Side-chain swaps in a minibinder against thioredoxin

The target was thioredoxin from the Terrabacteria group: MVPVTDAELAAALDTGHLVLLDLWAPWCAPCRQVAPVLVSLANRYAGRVKVVKVDVDQNPRTATQFDARSIPTLVLLHRGTTVRTIVGAQPEPVLAGAIDAALASAH

The starting minibinder was: MFERILEYTEELKRRFAEAMAGLRSPDGLEFKRAVNEKLRELEEAARRRDLERVEELVLALQRAVRSFDNKDVNKVADFVERFLRFVRA

A model of the two together, with the target as the first chain:
Amino acid sequence: MVPVTDAELAAALDTGHLVLLDLWAPWCAPCRQVAPVLVSLANRYAGRVKVVKVDVDQNPRTATQFDARSIPTLVLLHRGTTVRTIVGAQPEPVLAGAIDAALASAH
Amino acid sequence: MFERILEYTEELKRRFAEAMAGLRSPDGLEFKRAVNEKLRELEEAARRRDLERVEELVLALQRAVRSFDNKDVNKVADFVERFLRFVRA
């Protein structure tokens, strides 16, 4: 997982790969609980999905841009366009299913 | 308008101080630090009449309250929403 700032976000999203964006903060226990799942997904989908994370305490513009009203919030993007928003910590099968659906649509 | 924004800010500081008084866990202490930093920034933004920054900080505080989801901190949620509605009006 690659940490990204407000300033780096546009470049991080400028890719042909599907991007899974993790909006988190240090005080957020569910955010820490989902982190190992995101590491697992980054490995499972290596070469097809790029997993990045943004600390919303330090990067409020990203949180506003994606209308993150609570964290964790996970955003799937293709070529900078939001494909899916997933609110809250979710188990790996749920997140993998969302990724698979997004990959199927990204032709 | 900024007189009211400063009044909202001072009341919000009081409400958060009371709501966070019992936080002792590592997550609670980090939450307290993050909120107090944002409240200082909010007061500064209000005094320099930076409405865009005021709105950004109130949104960040709303997100923090919703995400931390603590019984005592949740008591601040209605006031944060009222402040946000005022800023956006």

All structures and binding outcomes described here were computed, and none was measured.

The first candidate carried A64G and R66S, both in binder helix 3, and was predicted to bind more weakly than the starting design, which remained the baseline. A64 had rested against target W27, which glycine hardly reached. S66 replaced a like-charge approach to target R69 with a hydrogen bond to its backbone, but binder R63 lost its bond to the target A68 backbone and binder S67 stopped packing against target I71. These losses may have outweighed the new bond.

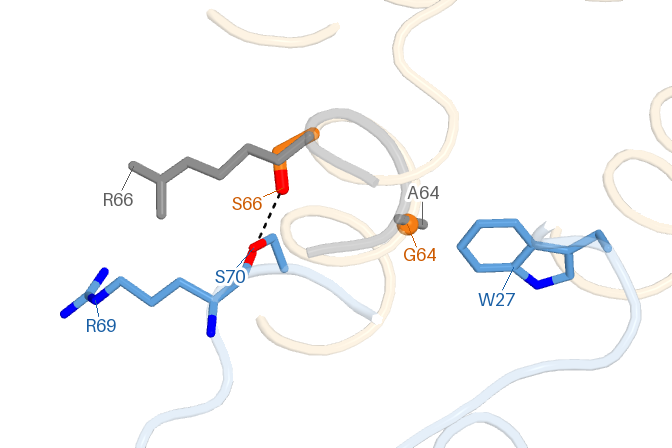
R66S and A64G beside target W27, R69 and S70, with old side chains in gray, new ones in orange and target residues in blue. Dashes in these pictures mark polar contacts in a single prediction; the description keeps to bonds found in a majority of the models.

With E30D in helix 2, binding would probably be unchanged, and the baseline was kept. The shorter aspartate retained the charge and the contact with target W27 but no longer reached target P26, suggesting that glutamate had gained little from that proline.

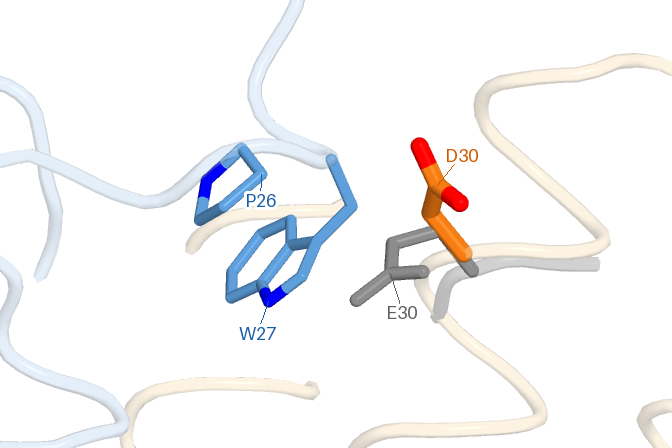
E30D beside target P26 and W27.

With A34Y in helix 2 and R66Y, predicted binding was poorer, so neither was kept. Y34 packed against target W27 and D57, which alanine had only grazed, and hydrogen-bonded to D57, while Y66 bonded to target R69. However, binder F31 came off W27, binder K38 lost its bond to the D57 backbone, and binder R63 left target A63. The bulky rings appeared to make their contacts at the expense of existing ones.

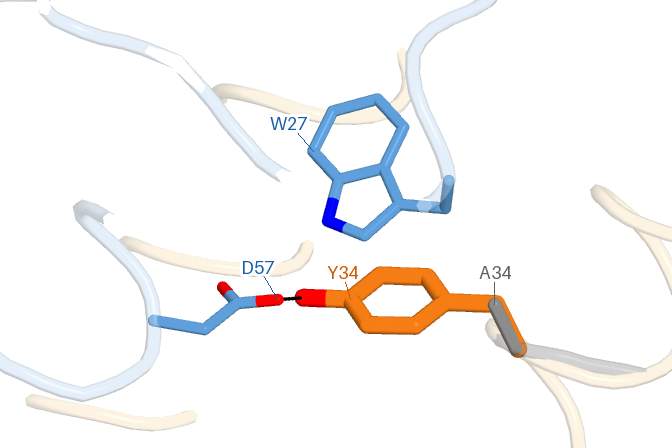
A34Y near target W27 and D57, with the old binder laid onto the new pose.

The computed effect of E56L in helix 3, judged against the baseline, was an improvement. Glutamate had packed only against target P60, whereas leucine also lay against R61 and T64 of the same target helix. A nonpolar side chain plausibly suited the carbon-rich parts of these residues. This candidate became the baseline.

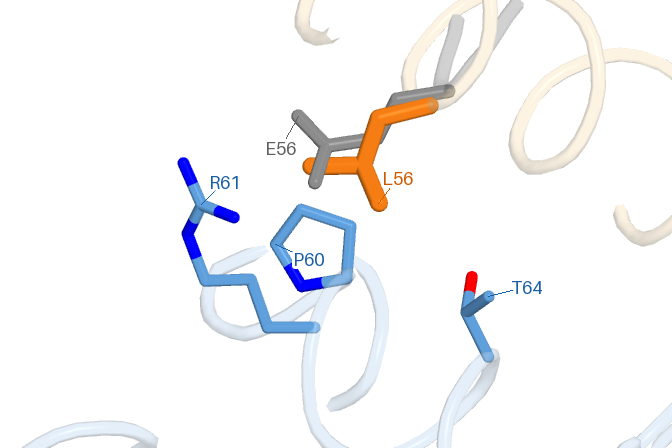
E56L beside target P60, R61 and T64.

Swapping in L56E together with F86L in helix 4 left a much weaker predicted binder, and the baseline stood. Position 56 fell back to touching target P60 alone, binder E52 lost a salt bridge with target R61, and binder R63 came off target S70. The reversal probably explained part of the drop. Position 86 had no steady target contact before or after, so any cost there may have come through the binder's fold.

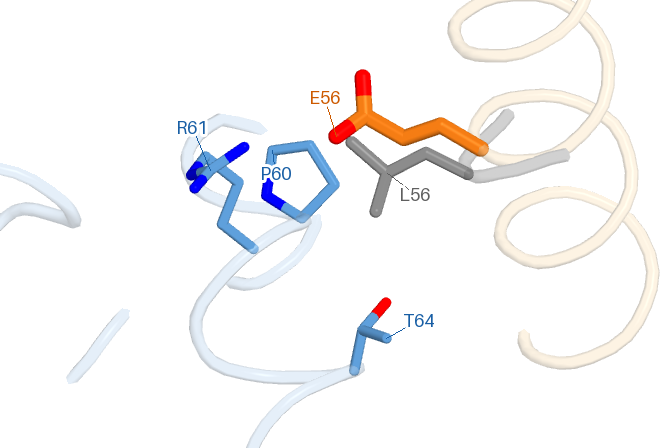
L56E beside target P60, R61 and T64.

Given S67T in helix 3, the candidate was expected to fall far short of the baseline, and it was dropped. Both serine and threonine packed against target W27 and I71 and hydrogen-bonded to the I71 backbone, so the contacts did not explain the result. The site may have had little room for an added methyl group.

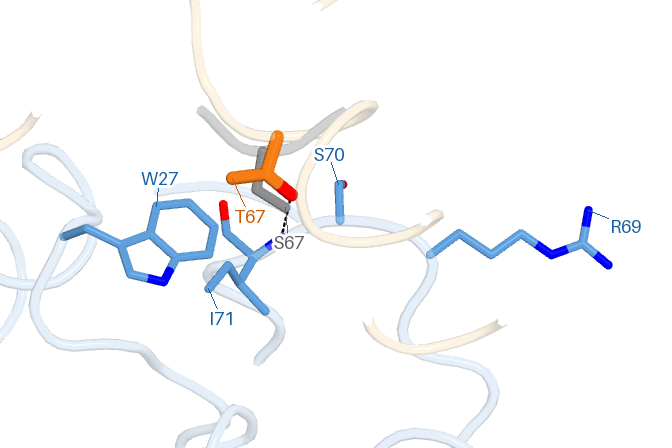
S67T among target W27, R69, S70 and I71.

The candidate with T9A in helix 1 and R66I was predicted to bind on par with the baseline and was not adopted. Position 9 made no lasting target contact in either form. Isoleucine removed a positive charge near target R69 but only brushed that residue and target S70, so relieving the repulsion seemed to offer little here.

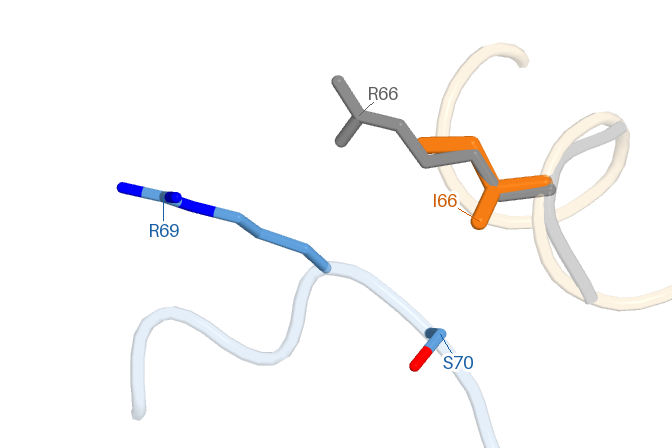
R66I beside target R69 and S70.

With L56H and A60Y in helix 3, binding would probably be severely compromised, and both swaps were discarded. Histidine gave up leucine's packing against target P60, R61 and T64 for a glancing touch on T64. Y60, replacing an alanine that had scarcely met P60, packed against target D57 and hydrogen-bonded to it, while binder K38 lost its own packing there. The loss at 56 was a plausible cause, though the swaps were not separated.

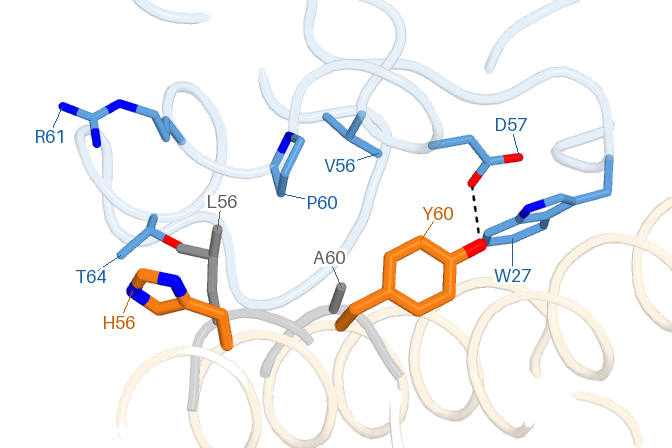
L56H and A60Y near target W27, V56, D57, P60, R61 and T64.

With K38H in helix 2 and Q62R in helix 3, modelled binding was better, and both entered the baseline. Lysine had formed a salt bridge with target D57 and a hydrogen bond to its backbone. Histidine kept the packing against D57 and hydrogen-bonded to it without the salt bridge. R62 brought a like charge near target R69, where glutamine had made no steady contact, so histidine looked the likelier contributor.

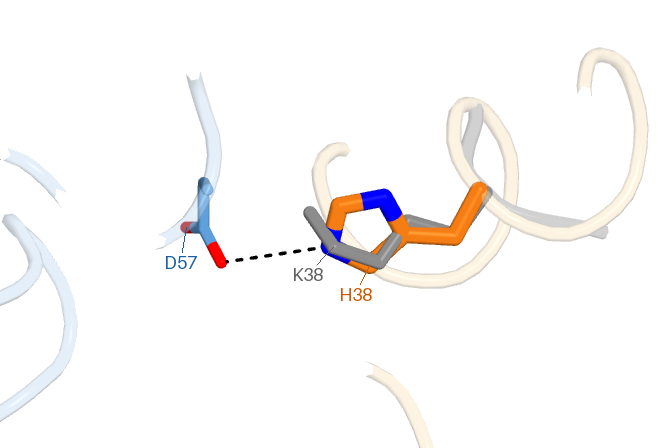
K38H beside target D57.

The predicted effect of R63P with R66V was neutral, leaving the baseline in place. Binder R63 had lain along target A63, A68 and R69 and bonded to the A68 backbone. Proline instead packed against target V56, A68, S70 and I71, and V66 met S70 without arginine's charge. Binder H38 lost its hold on target D57, and binder E52 its salt bridge. New nonpolar packing may have offset these losses and the usual cost of proline in a helix.

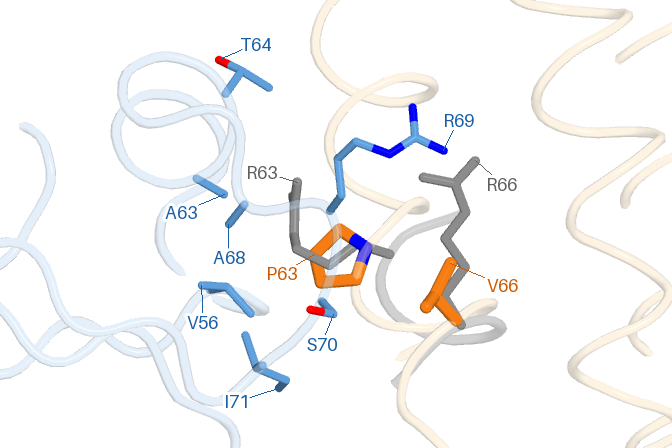
R63P and R66V among target V56, A63, T64, A68, R69, S70 and I71.

Swapping in L56N and R62Y gave a far weaker binder in the prediction, and neither was retained. Asparagine touched target P60 in place of R61 and T64, where leucine now sat, and the bridge from binder E52 to R61 disappeared. Tyrosine removed the like charge near target R69 but found no steady partner. Binder D27 and E30 also lost packing against target W27 and P26, respectively. Again, a polar residue at 56 accompanied a large drop.

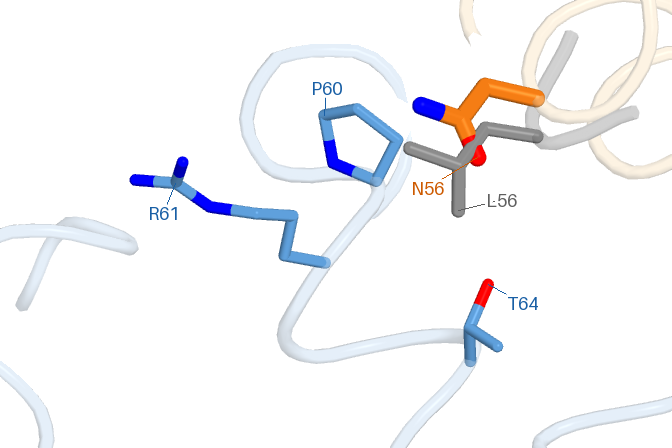
L56N beside target P60, R61 and T64.

Given H38K alone, the candidate was expected to fall short of the baseline, so histidine stayed. Lysine still packed against target D57, but its hydrogen bond went to the backbone. Binder D27 came off target W27, while binder L56 regained target P60. Because binder R62 was unchanged, this swap isolated a benefit of histidine, perhaps from the way its ring presented a hydrogen-bond donor to D57.

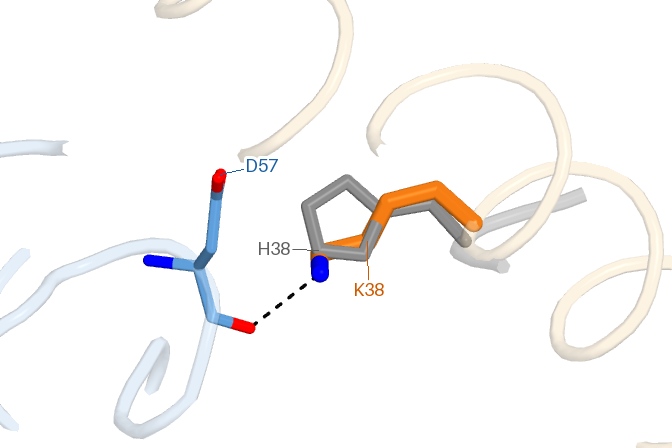
H38K beside target D57.

The candidate with E30M and R66V was predicted to bind more strongly than the baseline and replaced it. Methionine covered the same target residues as glutamate, P26 and W27, but offered their rings a nonpolar surface. Valine removed the charge near target R69 and only skimmed R69 and S70. Earlier candidates with valine or isoleucine at 66 had been neutral, which hinted at a role for M30, but neither swap was tested alone.

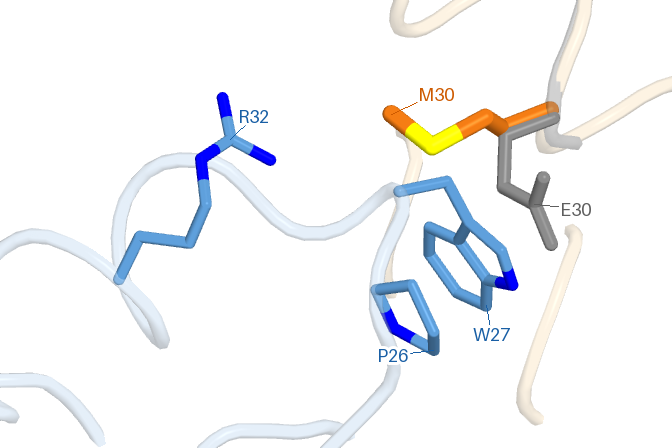
E30M beside target P26, W27 and R32.

With E52Q in helix 3, binding would probably be unaffected, and the baseline kept its glutamate. The neutral amide lost the salt bridge with target R61, and binder R63 slipped off target I71. The bridge apparently added little, as is common for charge pairs exposed to water.

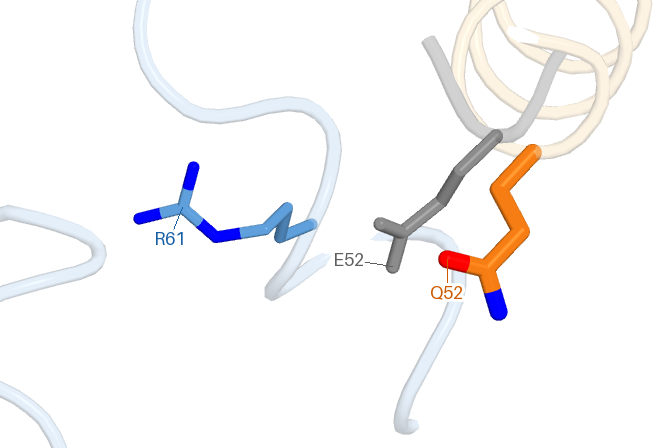
E52Q beside target R61.

With F31Q in helix 2 and R63K, predicted binding was far poorer, and the pair was rejected. In the baseline, binder F31 had packed against target W27, and binder R63 had spanned target A63 and A68 through I71, bonding to the A68 backbone. The candidate could not be placed reliably on the target, so its contacts were unknown and neither swap could be singled out.

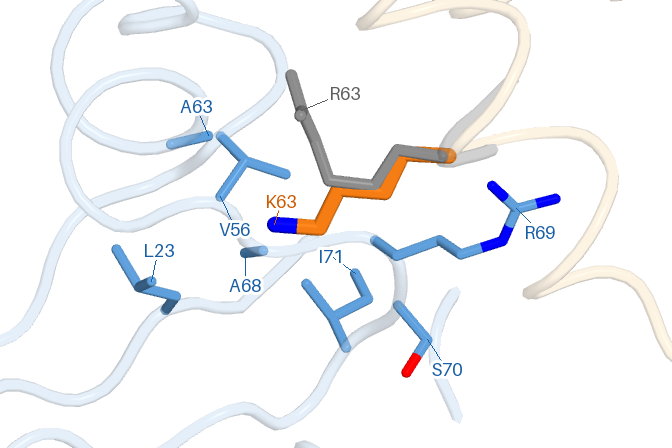
R63K near target L23, V56, A63, A68, R69, S70 and I71, with the candidate laid onto the earlier design's pose.

The computed effect of L56I with V66T was neutral, and the baseline was unchanged. Isoleucine packed against target P60 and R61 rather than R61 and T64. Threonine settled against target S70, which valine had only brushed, and binder R63 gained contact with target V56. Position 56 seemed to accept another branched hydrocarbon of the same size.

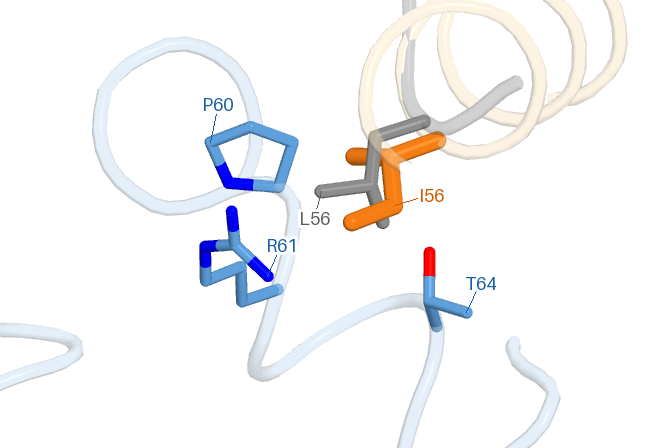
L56I beside target P60, R61 and T64.

Swapping in R63G left a much weaker predicted binder, which was set aside. Arginine's packing across target A63 and A68 through I71, along with its backbone hydrogen bond, gave way to a faint touch on R69. Binder H38 also lost its bond to target D57. Since proline had been tolerated alongside R66V, missing packing was a likelier cause than missing charge.

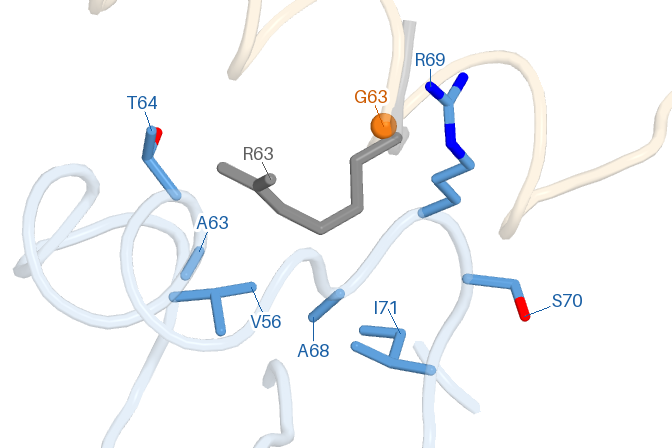
R63G among target V56, A63, T64, A68, R69, S70 and I71.

The best design overall carried E30M, K38H, E56L, Q62R and R66V. It was predicted to bind far better than the start, with a confidently modelled interface.

Its sequence was: MFERILEYTEELKRRFAEAMAGLRSPDGLMFKRAVNEHLRELEEAARRRDLERVELLVLALRRAVVSFDNKDVNKVADFVERFLRFVRA

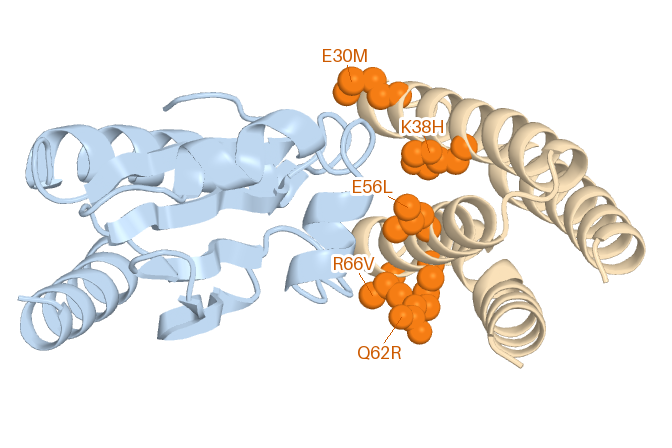
The final complex, with the target in pale blue, the binder in pale orange and side chains that differ from the start as orange spheres.

Taken together, the predictions favored a binder that surrounded target W27 with mostly nonpolar side chains from helices 2 and 3: M30, F31, A64, S67 and F68. Binder position 67 also bonded to the target I71 backbone and strongly preferred serine to threonine. Binder position 63 needed a side chain able to pack against the target loop from A68 to I71, as arginine did. Against the target helix bearing P60, R61 and T64, the predictions favored leucine or isoleucine at binder position 56, and opposite target D57 they favored histidine over lysine at binder position 38.

Salt bridges appeared less decisive. The one from binder E52 was dispensable, while those from binder D27 to target R32 and binder E81 to target R69 went untested. Binder position 66 accepted valine, isoleucine or threonine. The predictions argued against glycine at binder position 63, threonine at 67 and polar residues at 56. Less certainly, because the swaps came in pairs, they also argued against trimming binder A64, replacing F31 with a polar residue, or adding tyrosines at 34 or 60, where new hydrogen bonds came with the loss of existing contacts.